The site posed a mixed chemical problem: a helical stretch and a neighbouring strand placed nonpolar side chains among amides, acids and exposed backbone, so a binder had to cover the former without leaving the latter buried and unpaired. The target was a DUF2969 domain-containing protein from Fructobacillus, and the binder was an antibody Fv. All structures and changes in binding described here came from computation, not measurement.

Target sequence: MSKKNQSFAVSLKKEGDLVKVFVDEREIGQIEENQGTFAGTLGKQVVIASAQSEDEALQAMLASYNLYY

Starting design: VH: EVQLVQSGAEVKKPGESLKISCKGSGYSSTALFDGWVRQMPGKGLEWMGIINLNLGDTRYSPSFQGQVTISADKSISTAYLQWSSLKASDTAMYYCARHEILDYYLSMAIWGQGTMVTVSS VL: DIQMTQSPSTLSASVGDRVTITCRASQSISNFLAWYQQRPGKAPKLLIYKASSLLSGVPSRFSGSGSGTEFTLTISSLQPDDFATYYCQHLPYRGKPSTFGQGTKVEIK

The predicted pose of the binder on its target:
Amino acid sequence: MSKKNQSFAVSLKKEGDLVKVFVDEREIGQIEENQGTFAGTLGKQVVIASAQSEDEALQAMLASYNLYY
Amino acid sequence: EVQLVQSGAEVKKPGESLKISCKGSGYSSTALFDGWVRQMPGKGLEWMGIINLNLGDTRYSPSFQGQVTISADKSISTAYLQWSSLKASDTAMYYCARHEILDYYLSMAIWGQGTMVTVSS
Amino acid sequence: DIQMTQSPSTLSASVGDRVTITCRASQSISNFLAWYQQRPGKAPKLLIYKASSLLSGVPSRFSGSGSGTEFTLTISSLQPDDFATYYCQHLPYRGKPSTFGQGTKVEIK
């Protein structure tokens, strides 16, 4: 499933318990659900530890990506 | 309802150190990004930098890199702006603002009341 | 670094006038642009993000447009509360630090 944003080409790929996040066809990080909350990472760096939804984790990851990379 | 409350006005002399604070009401597990903005008297807004309160990671404007230190204490939801040696040209209003993540954009949605810093002999 | 240039620096207008403020980026920022209003003695207030998305509670007479390098803020019918200084800001985008435009002061004619 891909998530279109006119400013980025964002796509998501579910692999078991992980959702991998891609920007412009480059993997930038992943989202992992643990007991109803969602952790988002860029590379190995945790950006948000306990988001209330997958979308909240994704939003924090993409915002951080634009800030640093 | 999130509010940012900044520390009070400061009158300092050149060469002195200073650390001003920005405390957020409302503690949350969401990513928190607080930024600092300088406004010299009669002048426009200048973005100084941003910090992730949870991680302590910072990003500075090139004009302010090495000139100030932005830091945070996540346990009390507080961001700081610090000078090791103030100059008269640091006289300005300093705002903190909390960035909200809106459709993946970091926008300065919530602003503190400002801290006036006056540096004079 | 991306430079943001606003025009005009100052404009005089009357209540009811249509006001347009332009902001230009030195390189493309896609739609990573916000507009702020600052009344005298007050902290800035976010009006528009994503170039054209109006924040909740902001009057519908405000609108934003543009993409890439050229952006506009329009006030369709100026009201007394709209006499203020307006700033554009490029938002963090592809690792670029944010910057503000120099501001546009809207004064009563």

Binder residues are marked HC (heavy chain) or LC (light chain) and numbered sequentially along each chain, not by an antibody scheme; unmarked residues are the target's. Initially, HC CDR2 met the strand at Gln45 and Val46, HC CDR3 lay along the helix from Leu58 to Leu67, and the LC loops gathered around Ser7 and Asn66. Each mutant was compared with the working design, the best found up to that point.

When introduced together, HC alanine 31 to valine, leucine 55 to isoleucine and aspartate 103 to serine were predicted to improve binding. In CDR1, HC Val31 rested against Ile48, Glu56 and Ala60, which the alanine had only grazed. HC Ile55 added Val47 to its contact with Val46, while HC Ser103 remained peripheral. Fuller nonpolar coverage may have helped, as may new hydrogen bonds from HC Thr30 to Glu56 and HC Asn52 to the Val47 backbone. This mutant became the working design.

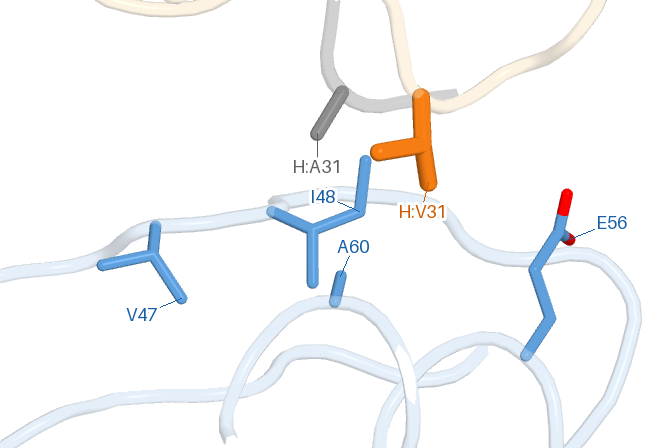
HC alanine 31 to valine near Val47, Ile48, Glu56 and Ala60, with the old side chain gray, the new one orange and target residues blue. The close-ups each come from a single predicted structure, whose polar contacts are dashed; the text goes by what most predictions agree on, which may be fewer bonds.

The next mutant combined LC phenylalanine 32 to asparagine with glycine 95 to isoleucine. These were predicted to hurt binding severely, and the complex could not be modelled reliably. LC Phe32 had covered Ser7 and Asn66, and LC Gly95 had bonded to Asn66 backbone to backbone. Either losing the ring or crowding the glycine position could have been responsible.

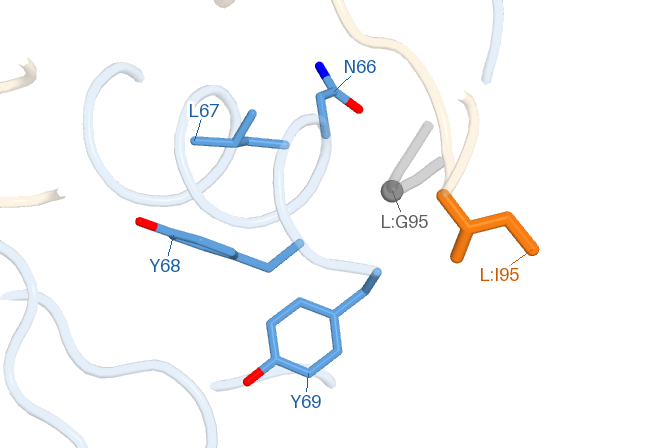
LC glycine 95 to isoleucine near Asn66, Leu67, Tyr68 and Tyr69.

In the HC valine 31 to alanine mutant, the modelled interaction was preserved. Contact with Ile48, Glu56 and Ala60 became marginal, suggesting that the valine alone did not account for the earlier gain. The working design kept it.

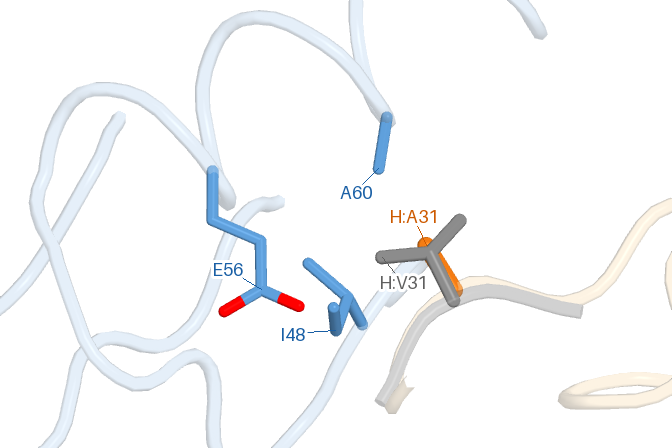
HC valine 31 to alanine near Ile48, Glu56 and Ala60.

Introducing HC serine 29 to arginine, HC arginine 59 to valine and LC phenylalanine 32 to leucine impaired predicted binding. HC Arg29, like the serine, scarcely reached Glu56. HC Val59 still lay against Leu67 and Tyr68 but could not reproduce the arginine's hydrogen bond to the Leu67 backbone, and LC Leu32 merely brushed Ser7. Either loss was a plausible cause.

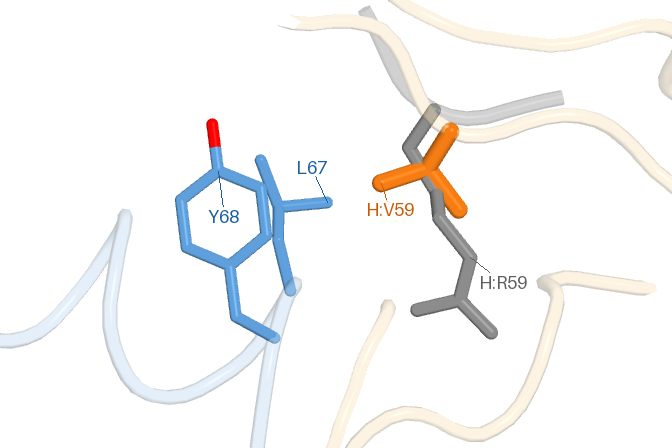
HC arginine 59 to valine near Leu67 and Tyr68.

LC arginine 94 to histidine, in CDR3, was examined next. It left predicted binding essentially unchanged. The arginine's salt bridge to Asp24 and backbone bonds to Asn66 gave way to glancing contacts, implying that they contributed little net stability.

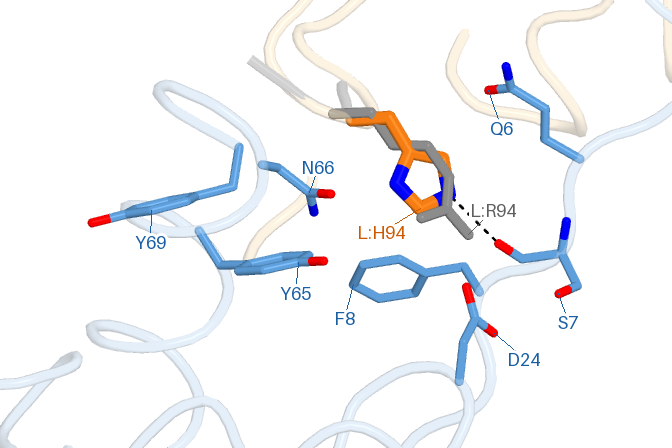
LC arginine 94 to histidine near Ser7, Phe8, Asp24 and Asn66.

With HC serine 103 to alanine, HC tyrosine 105 to valine and LC phenylalanine 32 to histidine, the computed interaction was weakened. Neither HC position had made much contact. LC His32 hydrogen-bonded to Ser7 but no longer covered Asn66, so the smaller, polar ring may have been a poor exchange.

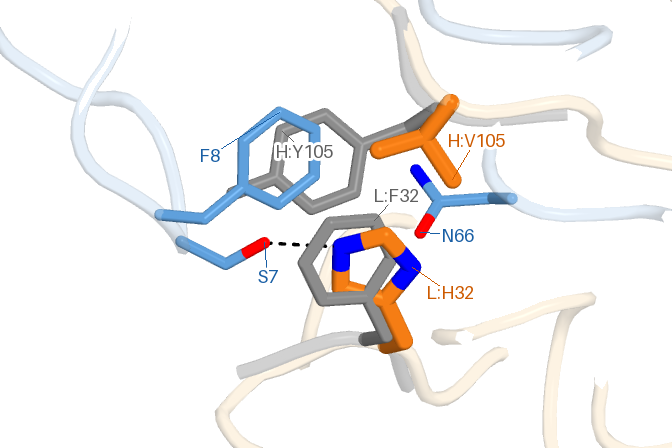
LC phenylalanine 32 to histidine and HC tyrosine 105 to valine near Ser7, Phe8 and Asn66.

On its own, LC tyrosine 93 to arginine was predicted to impair binding greatly. The backbone bond between this position and Asn66 disappeared, as did those from HC Asn52 and HC Arg59 to the backbone of Val47 and Leu67. The long, charged side chain may have unsettled the wider interface.

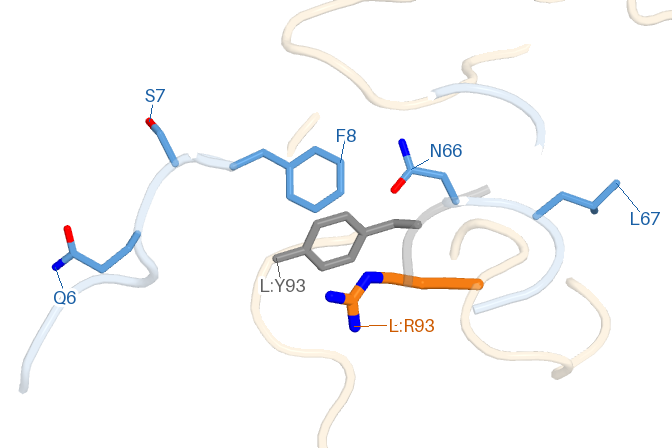
LC tyrosine 93 to arginine near Ser7, Phe8, Asn66 and Leu67.

Another mutant carried HC tyrosine 105 to glutamine, in CDR3. This helped predicted binding and entered the working design. The tyrosine had only skimmed Ser7, and the glutamine made no lasting contact. HC Tyr104 gained packing on Gln59 and LC Arg94 on Phe8, but HC Val31 and HC Asn52 lost interactions, so the contacts gave no clear explanation.

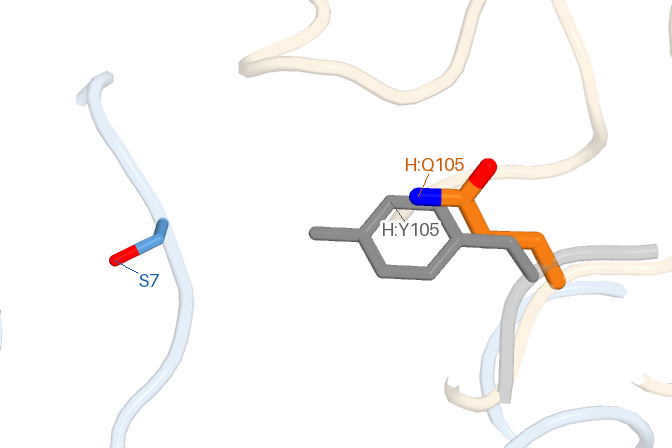
HC tyrosine 105 to glutamine near Ser7.

In the mutant bearing HC aspartate 57 to asparagine and LC arginine 94 to glycine, predicted binding was maintained. HC Asn57 stayed loosely beside Tyr68, much as the aspartate had. LC Gly94 gave up contacts with Ser7, Phe8 and Asp24, again suggesting that the arginine was dispensable.

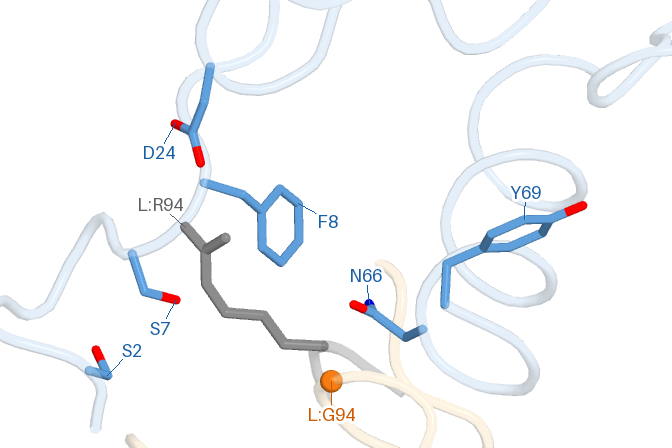
LC arginine 94 to glycine near Ser7, Phe8, Asp24 and Asn66.

Together, HC serine 29 to alanine, HC threonine 58 to lysine and LC phenylalanine 32 to glycine sharply reduced predicted binding. HC Ala29 lost a faint contact with Glu56, and HC Lys58 gained a backbone bond to Tyr68. The likeliest cause was LC Gly32, which left Phe8 and Asn66 without the ring's cover.

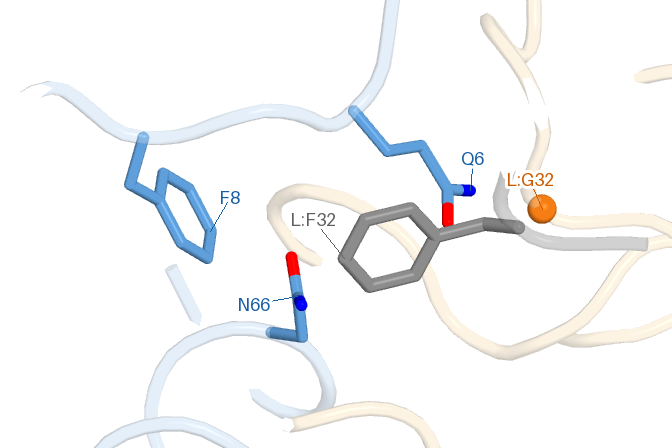
LC phenylalanine 32 to glycine near Gln6, Phe8 and Asn66.

HC isoleucine 55 to asparagine and aspartate 57 to leucine were then paired in CDR2. They were predicted to help binding, and both were carried forward. HC Asn55 traded packing on Gln45 for a hydrogen bond to the Val46 backbone, and HC Asn52 regained its bond to Val47. HC Leu57 packed against Tyr68 and bonded to it through its backbone, where the aspartate had been only loosely associated. An amide facing the strand backbone and a hydrocarbon facing the ring both made chemical sense, though their effects were not separated.

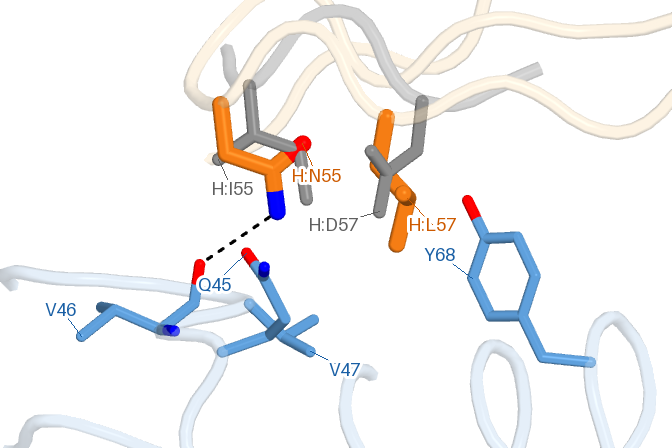
HC isoleucine 55 to asparagine and aspartate 57 to leucine near Gln45, Val46, Val47 and Tyr68.

In the mutant with HC serine 103 to aspartate and LC tyrosine 93 to isoleucine, the modelled interaction held steady. Either residue at HC 103 only grazed Gln59, while LC Ile93 exchanged the backbone bond to Asn66 for packing against Ser7.

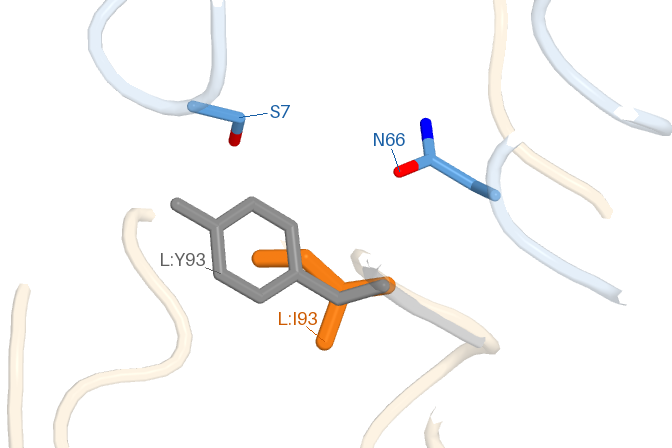
LC tyrosine 93 to isoleucine near Ser7 and Asn66.

Introduced alone, LC tyrosine 93 to isoleucine had no appreciable effect on predicted binding. The bond to Asn66 was again lost, along with the contacts of LC Arg94 with Phe8 and Asp24. Losing that bond was therefore unlikely, by itself, to explain the cost of arginine at LC 93.

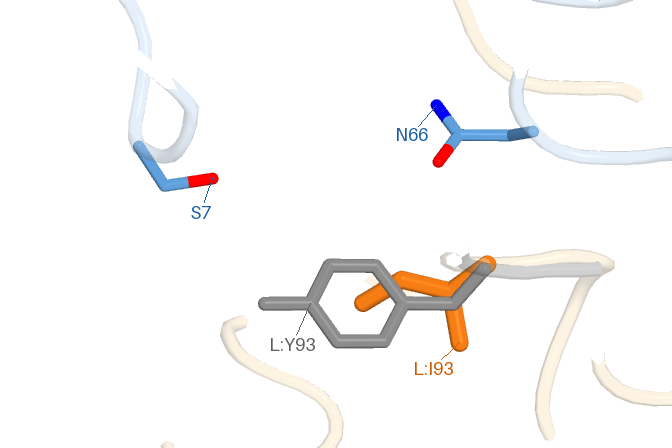
LC tyrosine 93 to isoleucine, as a single replacement, near Ser7 and Asn66.

A further mutant joined HC asparagine 52 to tyrosine, HC tyrosine 104 to alanine and LC tyrosine 93 to asparagine. The combination hurt predicted binding. HC Tyr52 and LC Asn93 kept their predecessors' hydrogen bonds, but HC Ala104 retained packing only on Leu62, uncovering Leu58 and Gln59. Loss of the ring probably mattered, although HC Thr30, HC Asn55 and HC Arg59 also lost hydrogen bonds.

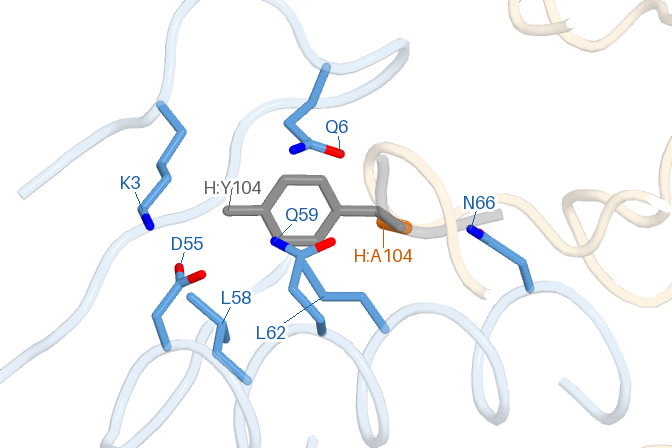
HC tyrosine 104 to alanine near Leu58, Gln59, Leu62 and Asn66.

With HC serine 107 to threonine and LC tyrosine 93 to isoleucine, the computed interaction was preserved. Neither residue at HC 107 engaged the target, and LC Ile93 again sat loosely by Asn66.

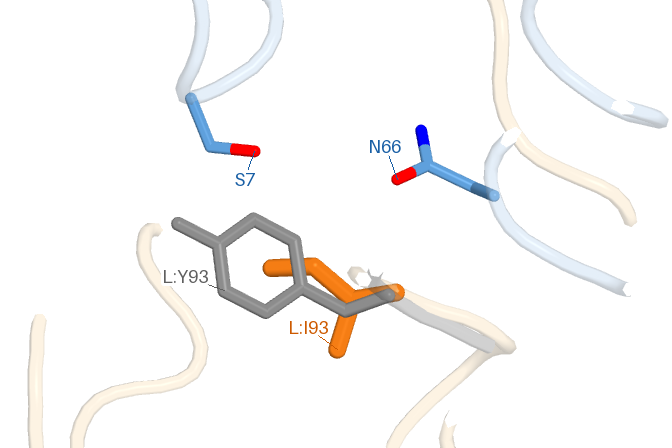
LC tyrosine 93 to isoleucine near Ser7 and Asn66, in the mutant also altered at HC 107.

When combined, HC serine 103 to aspartate, LC arginine 94 to glycine and LC lysine 96 to arginine made little difference to predicted binding. HC 103 and LC 96 stayed at the margins, by Gln59 and Asn66 respectively, and losing the Asp24 salt bridge was once more tolerated.

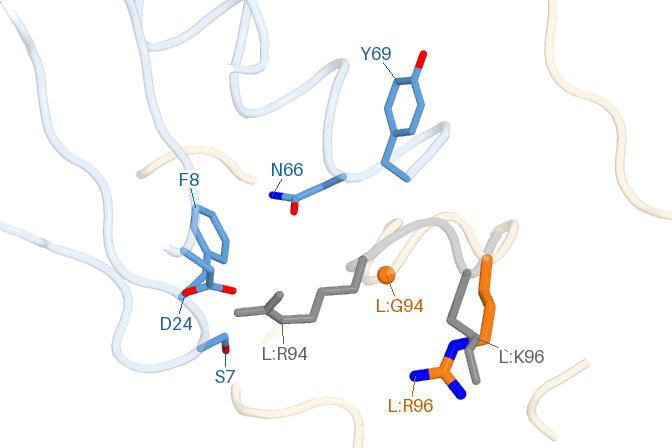
LC arginine 94 to glycine and lysine 96 to arginine near Phe8, Asp24, Asn66 and Tyr69.

HC leucine 106 to serine was tested with LC arginine 94 to asparagine. The pair was predicted to hurt binding badly. HC Leu106 had covered Ala63 and Leu67, whereas the small, polar serine hardly reached Ala63. LC Asn94 lost Phe8 and Asp24 but kept a backbone bond to Asn66. Since LC 94 had tolerated histidine and glycine, the missing leucine was the more probable cause.

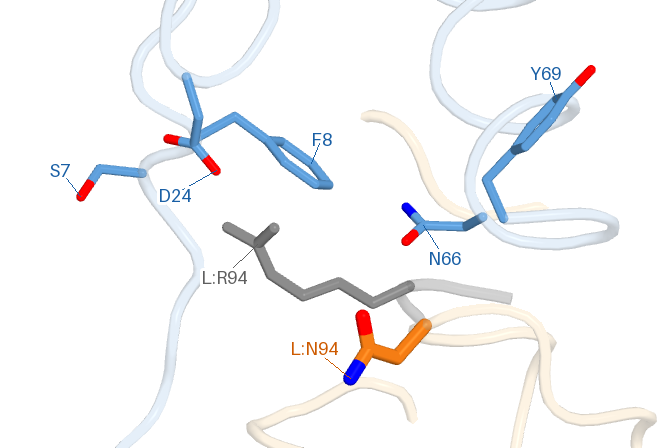
LC arginine 94 to asparagine near Phe8, Asp24 and Asn66.

The best design overall differed from the start by HC Val31, Asn55, Leu57, Ser103 and Gln105, with the LC unchanged. It was predicted to bind far better, through a confidently modelled interface.

Final design: VH: EVQLVQSGAEVKKPGESLKISCKGSGYSSTVLFDGWVRQMPGKGLEWMGIINLNNGLTRYSPSFQGQVTISADKSISTAYLQWSSLKASDTAMYYCARHEILSYQLSMAIWGQGTMVTVSS VL: DIQMTQSPSTLSASVGDRVTITCRASQSISNFLAWYQQRPGKAPKLLIYKASSLLSGVPSRFSGSGSGTEFTLTISSLQPDDFATYYCQHLPYRGKPSTFGQGTKVEIK

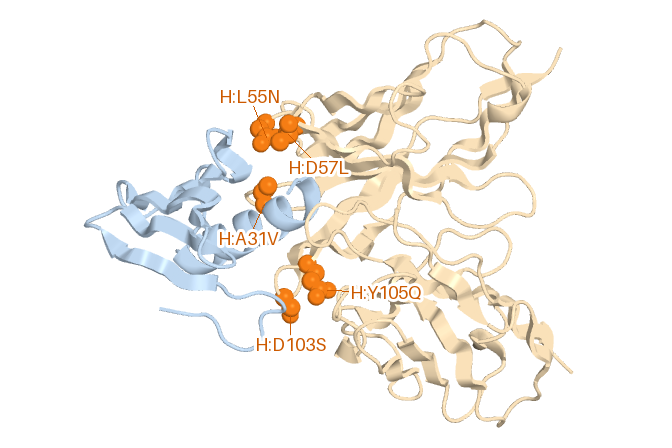
The whole final complex, with the target pale blue, the binder pale orange and side chains differing from the start as orange spheres.

The predictions favored nonpolar cover of the helix, bordered by hydrogen bonds to the target backbone. HC Ile101, Tyr104 and Leu106 covered the face from Leu58 to Leu67, with HC Ile50 and LC Pro92 also enclosing Leu67. Amides at HC 52 and 55 suited the strand backbone, leucine at HC 57 suited Tyr68, and HC Arg59 reached the Leu67 backbone. Glutamine was preferred to tyrosine at HC 105. Phenylalanine at LC 32 and glycine at LC 95 appeared worth keeping, whereas HC 31, HC 103 and LC 94 were permissive. The changes to avoid were arginine at LC 93 and, on the evidence of combined replacements only, smaller or more polar residues at LC 32, HC 104 and HC 106.